Substitutions in an antibody Fv directed at ISG20L2

Target, the exonuclease domain of human ISG20L2 (UniProt Q9H9L3): PRKMVAIDCEMVGTGPKGHVSSLARCSIVNYNGDVLYDEYILPPCHIVDYRTRWSGIRKQHMVNATPFKIARGQILKILTGKIVVGHAIHNDFKALQYFHPKSLTRDTSHIPPLNRKADCPENATMSLKHLTKKLLNRDIQVGKSGHSSVEDAQATMELYKLVEVEWEEHLARNPP

Starting Fv: VH: QVQLVQSGAEVKKPGASVKVSCKASGYTFTDYYMHWVRQAPGQGLEWVGWIDPNSGGTFYAQKFEGRVTMTRDTSISTAYMELSRLRSDDTAVYYCARGDYTYGYEFDLWGRGTLVTVSS VL: QAVLTQPPSVSGAPGQRVTISCTGSSSNIGAGYDVHWYQQLPGTAPKLLIYDNSNRPSGVPDRFSGSKSGTSASLAITGLQAEDEADYYCQSYDYSLEAWVFGGGTQLTVL

In silico complex, binder last:
């Protein structure tokens, strides 16, 4: 059986008016929620908007941050060959400039059985915060100091575990 | 109409540079990656690299690192590929192709190609 | 030297079935990456024929089908027609090269 990890990333604003999302933190946890990777990452271009209210990233975090190219290499070595779970995970992969196989990707924002368990419309895109509160009875992303990517990755893995057997069987019958 | 319109054929000498353009219309330019693929006469397809028009981020095949530069101008929905230090074996048709952002980046829209001939 | 291996040519009579193989390795098809197929008519740009192993874009007839197993993929064409005479390329992603990779192409001749 393939190993499974969960990933979550925090982005800052780069490019004109800070509208481009660039990777500034990445956390990866294993199936049991143990942290395999958690680094602040220095984007290759000028940071225009730290987006601290949501990202939790501040200027001091960038002083000793791992340069993007090095961090990306480290992250990709961890992800290669594994089932990767995330929430709206395409944004994480875009920020990594990385392509993970569809058959090895699990997106908790697009799993109808998970929405059903939360009494949400099956095809709605629900936030991680909402699903975590409804299904795990936990408050994450509390306050205005920004998100914790470790906390979010751990929550994402726990949510996936709620539907893992059903969803893995579904994907085996309906390959992407 | 959804289409990619490429610049015209180029004839260059060895050692020169060429810059090919690819103008997108009929869709949101920044929602898709733009790939470049070349095809030497009588040969198969060879991937050169991609640019994310939204961020300007690029990724090049190892063979072309150091010789290729991909850029874009979002105000005119145009991607560019510049290849420097041209050699005779760079003679090829250069295609731009749109790739979706999701996994399994199939190229669902292609330009008609730009012939670049490198000869003395 | 193409990363994905295809036969250089195949042929068939009108109405018959042909298949085109695409053989990869553990760093591309075998790693779970999808296979896409392109048709290139003489003097034209490639056109997407099959994506994500087996899906047909709108406008592609159902006599074209694709499959993937292990490290290989296959394109099948049934009810072969003269207009199917073209070059066919498979494509996937290779994680060790960090590159989109194509097969060497297969020239289909309709007899």
């Amino acid at each position: 059986p393939r190993k499974m990890v969960a990933i979550d990333c925090e982005m800052v604003g780069t490019g004109p008016k800070g509208h481009v999302s660039s990777l500034a933190r990445c956390s990866i946890v294993n199936y049991n929620g143990d942290v395999l990777y958690d680094e602040y990452i220095l984007p290759p271009c000028h940071i225009v908007d730290y987006r601290t209210r949501w990202s939790g990233i501040r200027k001091q975090h960038m002083v000793n941050a791992t340069p993007f190219k090095i961090a990306r290499g480290q992250i990709l070595k961890i992800l290669t060959g594994k089932i990767v779970v995330g929430h709206a995970i395409h944004n994480d992969f875009k920020a990594l400039q990385y392509f993970h196989p569809k058959s090895l990707t699990r997106d908790t924002s697009h799993i109808p059985p998970l929405n059903r368990k939360a009494d949400c419309p099956e095809n709605a895109t629900m936030s991680l915060k909402h699903l975590t509160k409804k299904l795990l009875n936990r408050d994450i992303q509390v306050g205005k100091s920004g998100h914790s990517s470790v906390e979010d990755a751990q929550a994402t893995m726990e949510l996936y575990k709620l539907v893992e057997v059903e969803w893995e069987e579904h994907l085996a019958r309906n390959p992407p | 109409q959804v289409q990619l319109v490429q610049s015209g054929a180029e004839v260059k000498k060895p050692g020169a540079s060429v810059k090919v353009s690819c103008k997108a219309s009929g869709y949101t330019f920044t929602d898709y990656y733009m790939h470049w693929v070349r095809q030497a006469p009588g040969q198969g397809l060879e991937w050169v690299g991609w640019i994310d028009p939204n961020s300007g981020g690029t990724f090049y095949a190892q063979k072309f690192e150091g010789r290729v530069t991909m850029t874009r101008d979002t105000s005119i929905s145009t991607a560019y590929m510049e290849l420097s230090r041209l050699r005779s074996d760079d003679t090829a048709v250069y295609y731009c192709a749109r790739g979706d952002y999701t996994y399994g980046y199939e190229f669902d829209l292609w330009g008609r190609g730009t012939l670049v001939t490198v000869s003395s | 030297q193409a990363v994905l291996t295809q036969p250089p040519s195949v042929s068939g009579a009108p109405g018959q079935r042909v298949t085109i193989s695409c053989t990869g390795s553990s760093s591309n098809i075998g790693a779970g990456y999808d296979v896409h197929w392109y048709q290139q008519l003489p003097g034209t740009a490639p056109k997407l024929l099959i994506y994500d192993n087996s899906n047909r874009p709108s406008g592609v007839p159902d006599r074209f089908s694709g499959s993937k197993s292990g490290t290989s993929a296959s394109l099948a064409i049934t009810g072969l027609q003269a207009e199917d005479e073209a070059d066919y390329y498979c494509q996937s992603y290779d994680y060790s090269l960090e590159a989109w990779v194509f097969g060497g192409g297969t020239q289909l001749t309709v007899l």

The site centers on the target loop from Q97 to L104, flanked by helical residues R72, H90 and K94. Initially, heavy-chain Y103 and Y105 and light-chain Y33, Y93 and W100 surround target F99, while light-chain D52 and E98 form salt bridges with target K102 and R72, respectively. Numbering is sequential along each chain. All structures and binding effects described here come from computation rather than measurement.

The first candidate, with heavy-chain N54→D, G57→T and T102→S and light-chain Y95→F, is a far better predicted binder and becomes the parent. Heavy-chain D54 now grazes target K94, T57 rests on target Q97 and S102 meets target H90. Heavy-chain Y33 also reaches K94, and light-chain F95 keeps the contact with target T80. Broader heavy-chain engagement may explain the gain, though no substitution is isolated.

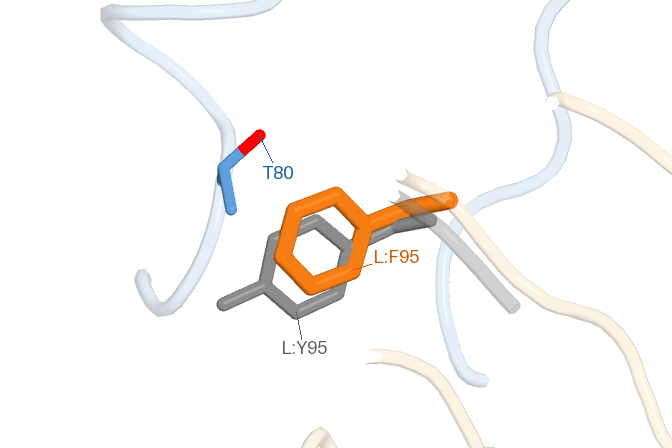
Light-chain Y95→F beside target T80, with the old side chain gray, the new one orange and the target blue. The close-ups each come from a single predicted structure, whose polar contacts are dashed; only those that persist from model to model count as bonds in the text.

Combining heavy-chain Y33→F and S102→N with light-chain Y33→V and W100→I gives a far poorer predicted binder, with no reliable binding geometry. In the parent, light-chain Y33 covers target F99, H100 and P101 and hydrogen-bonds to the F99 backbone, while light-chain W100 presses against F99. Smaller aliphatic side chains probably cannot enclose this loop as well.

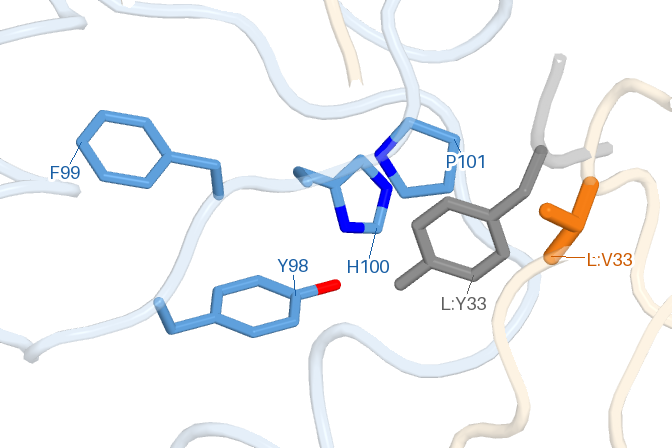
Light-chain Y33→V with target Y98, F99, H100 and P101.

With heavy-chain T57→G and F59→L and light-chain H36→Y, the candidate is a poorer predicted binder. Both heavy-chain positions lose some contact with target Q97, and light-chain 36 has no stable contact before or after. At target K94, heavy-chain D54 gains a salt bridge while heavy-chain Y33 loses its packing. Which change causes the decline is unclear.

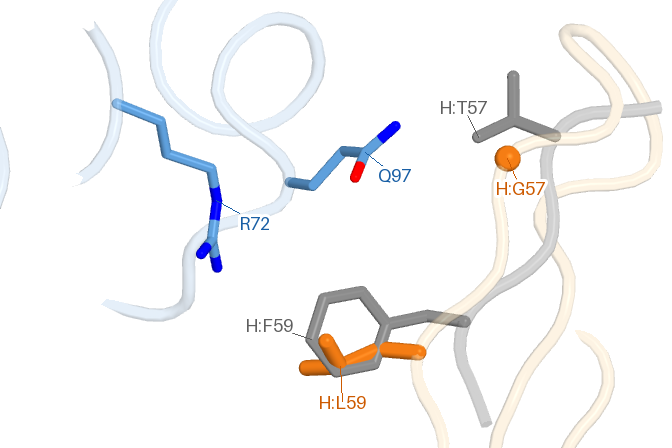
Heavy-chain T57→G and F59→L near target R72 and Q97.

Heavy-chain T57→G with light-chain H36→Y and Y93→W yields a far poorer predicted binder that cannot be placed with confidence. The previous candidate stays docked with the first two substitutions, so suspicion falls on Y93→W. The tyrosine lies against target F99, where a bulkier indole may not fit.

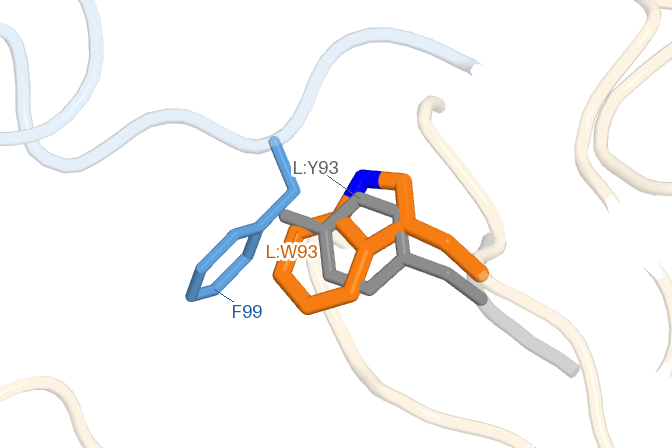
Light-chain Y93→W next to target F99.

A candidate carrying heavy-chain W50→V, S102→H and Y103→N and light-chain Y33→L and D52→E is a far poorer predicted binder, and its position is uncertain. It removes aromatic rings that the parent lays against the target: heavy-chain W50 on Q97 and F99, heavy-chain Y103 on H90, and light-chain Y33 along the loop. Their combined loss is a plausible cause.

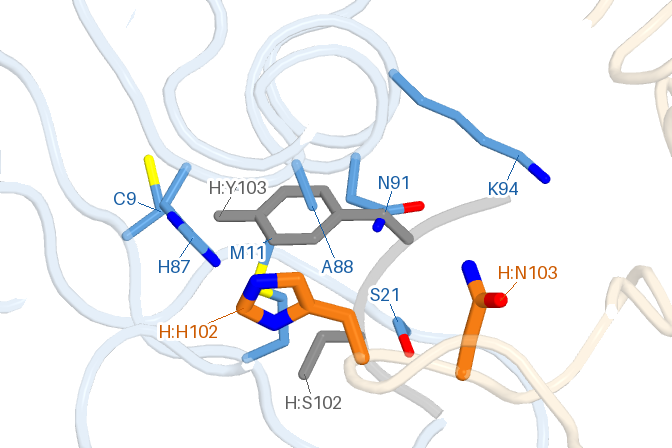
Heavy-chain S102→H and Y103→N, with the old binder overlaid on the new pose, near target H87, A88, N91 and K94.

Heavy-chain D31→N, T57→G and S102→A, together with light-chain H36→Y and F95→I, make a better predicted binder, which becomes the parent. Light-chain 95 moves from target T80 to Y98, a reasonable partner for a branched hydrophobic side chain. Heavy-chain A102 still contacts target H90, heavy-chain D54 gains a salt bridge to target K94, and the heavy-chain Y103 backbone hydrogen-bonds to target K102. These changes may outweigh the lost packing of heavy-chain T57 on Q97 and heavy-chain Y33 on K94. Heavy-chain N31 and G57 and light-chain Y36 make no lasting contact, and the latter two are evidently tolerable in this setting.

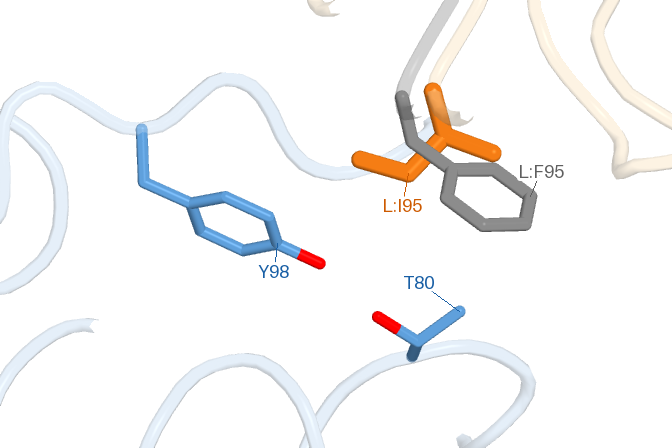
Light-chain F95→I with target T80 and Y98.

Heavy-chain A102→S alone leaves predicted binding about the same. Either small side chain fits against target H90, and a new hydrogen bond from heavy-chain Y101 to target K94 brings no clear benefit. The parent keeps alanine.

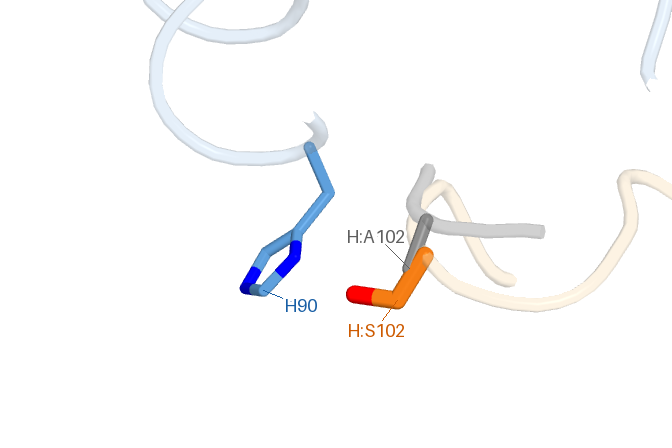
Heavy-chain A102→S beside target H90.

The light-chain pair D34→E and N55→K gives a comparable predicted binder and is not retained. Whereas D34 only brushes target K102, E34 lies against it and hydrogen-bonds to the backbone of K102 and S103. However, K55 brings a positive charge near that same lysine, so the effects may cancel.

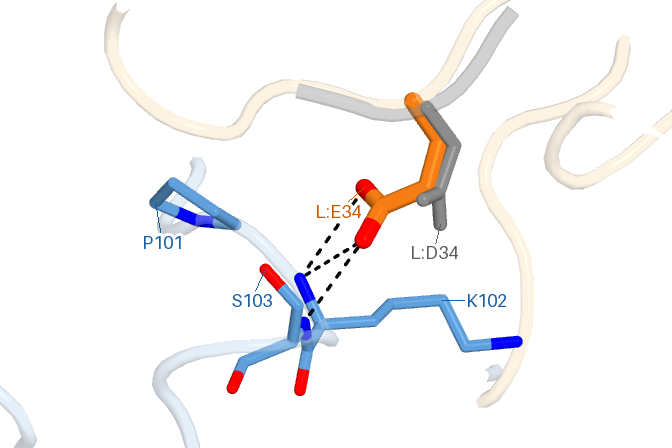
Light-chain D34→E with target P101, K102 and S103.

After heavy-chain D100→E, the Fv is an equivalent predicted binder, and the parent stands. Neither acid engages the target consistently, and added packing between heavy-chain Y105 and target H100 makes no evident difference.

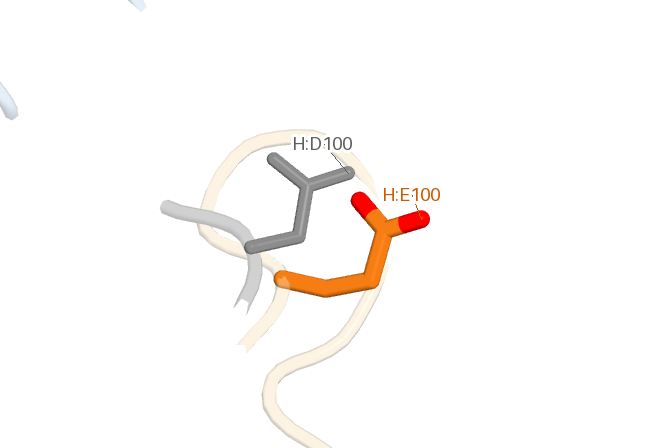
Heavy-chain D100→E, with no target residue close enough to draw.

Joining heavy-chain A102→S to light-chain D34→E and N55→K produces neither a better nor a poorer predicted binder. Heavy-chain S102 stays on target H90 and light-chain E34 gains its backbone hydrogen bonds. Light-chain K55 rests on target P176 but again approaches K102. The parent is unchanged.

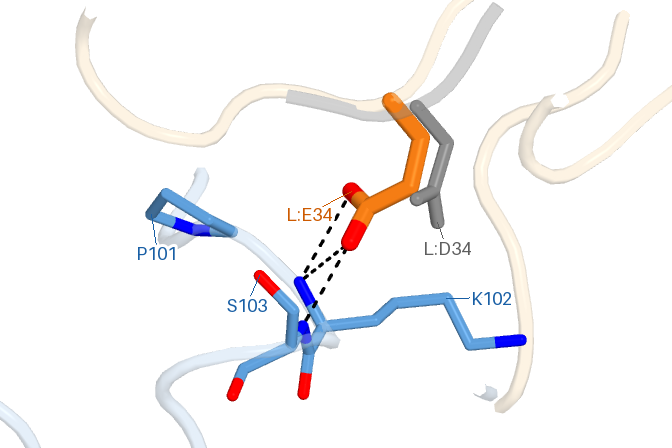
Light-chain D34→E in this combination, near target P101, K102 and S103.

Light-chain D34→E by itself gives a slightly better predicted binder and is carried forward. The extra methylene apparently lets the carboxylate reach the backbone of target K102 and S103 while the side chain lies along P101 and K102. This suggests that N55→K masks a small gain in the earlier combinations.

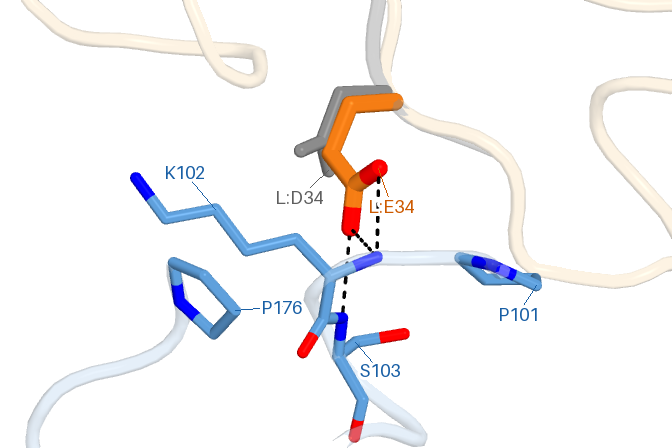
Light-chain D34→E among target P101, K102, S103 and P176.

The candidate with heavy-chain S55→M and Y101→E and light-chain Y33→M is a far poorer predicted binder. Light-chain M33 still covers target F99 to P101 but lacks the tyrosine's hydrogen bond. Target K94 loses its packing with heavy-chain 101 and its salt bridges to heavy-chain D52 and D54, and heavy-chain Y103 loses its backbone bond to target K102. New contacts, including heavy-chain M55 on target S21 and a heavy-chain D100 salt bridge to K102, appear insufficient to compensate.

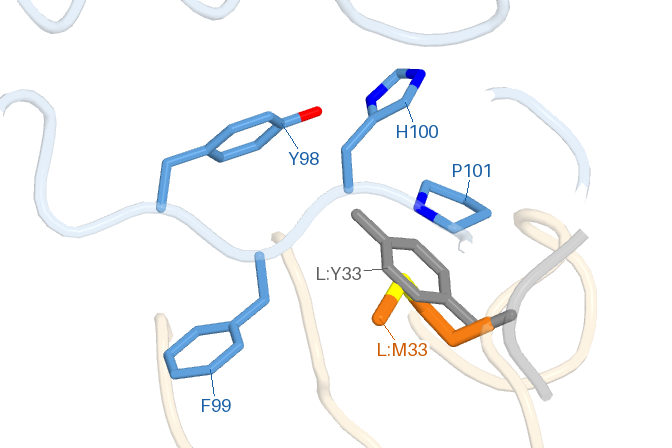
Light-chain Y33→M with target Y98, F99, H100 and P101.

Heavy-chain A102→S with light-chain S54→N and N55→K makes a similar predicted binder, which is not kept. The contact with target H90 persists, light-chain 54 remains unengaged, and light-chain K55 again sits near target K102. Any repulsion there seems mild or offset.

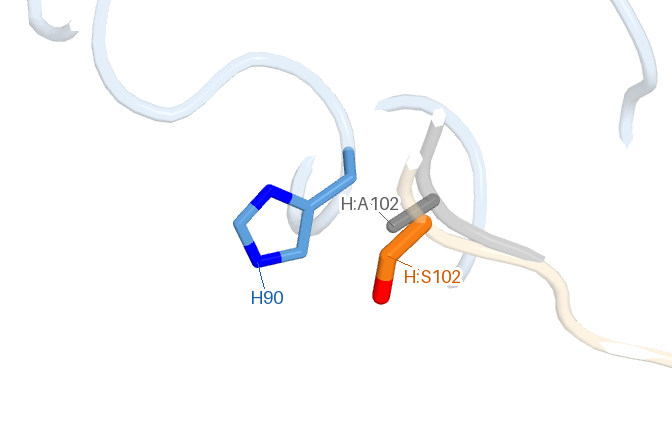
Heavy-chain A102→S next to target H90.

Introducing heavy-chain W50→T with light-chain Y33→V and E34→N results in a far poorer predicted binder without a dependable pose. All three parent residues hold the target loop between Q97 and S103, so the loss of aromatic packing and backbone hydrogen bonds is a likely explanation.

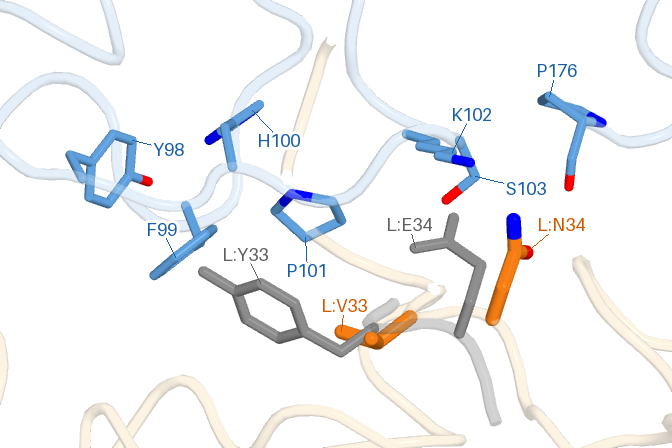
Light-chain Y33→V and E34→N with target Y98 through S103 and P176.

The best design overall carries heavy-chain D31→N, N54→D and T102→A and light-chain D34→E, H36→Y and Y95→I. It is a far better predicted binder than the starting Fv, and its interface is modelled with confidence.

Final Fv: VH: QVQLVQSGAEVKKPGASVKVSCKASGYTFTNYYMHWVRQAPGQGLEWVGWIDPDSGGTFYAQKFEGRVTMTRDTSISTAYMELSRLRSDDTAVYYCARGDYAYGYEFDLWGRGTLVTVSS VL: QAVLTQPPSVSGAPGQRVTISCTGSSSNIGAGYEVYWYQQLPGTAPKLLIYDNSNRPSGVPDRFSGSKSGTSASLAITGLQAEDEADYYCQSYDISLEAWVFGGGTQLTVL

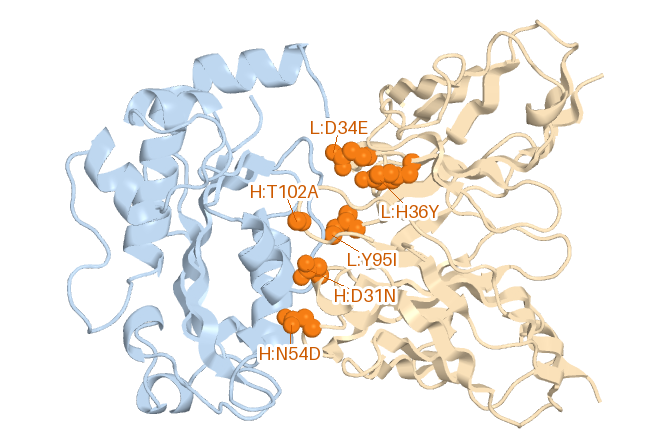
The whole final complex, with the target pale blue, the binder pale orange and side chains that differ from the start as orange spheres.

The predictions favor an aromatic enclosure for target F99, built from heavy-chain Y33, W50 and Y105 and light-chain Y33, Y93 and W100. Around it they favor acids: heavy-chain D52 and D54 at target K94, light-chain D52 at K102, light-chain E98 at R72 and, by a slight margin, glutamate at light-chain 34 to reach the loop backbone. Alanine or serine at heavy-chain 102 suits target H90. The best design also sets heavy-chain Y101 on target K94, heavy-chain Y103 on H90 and D107, and hydrophobic light-chain I95 on Y98. Lysine at light-chain 55 offers no predicted advantage. The main thing to avoid is disturbing the enclosure: every candidate that replaces light-chain Y33 or Y93 is a far poorer predicted binder, although each carries other substitutions too.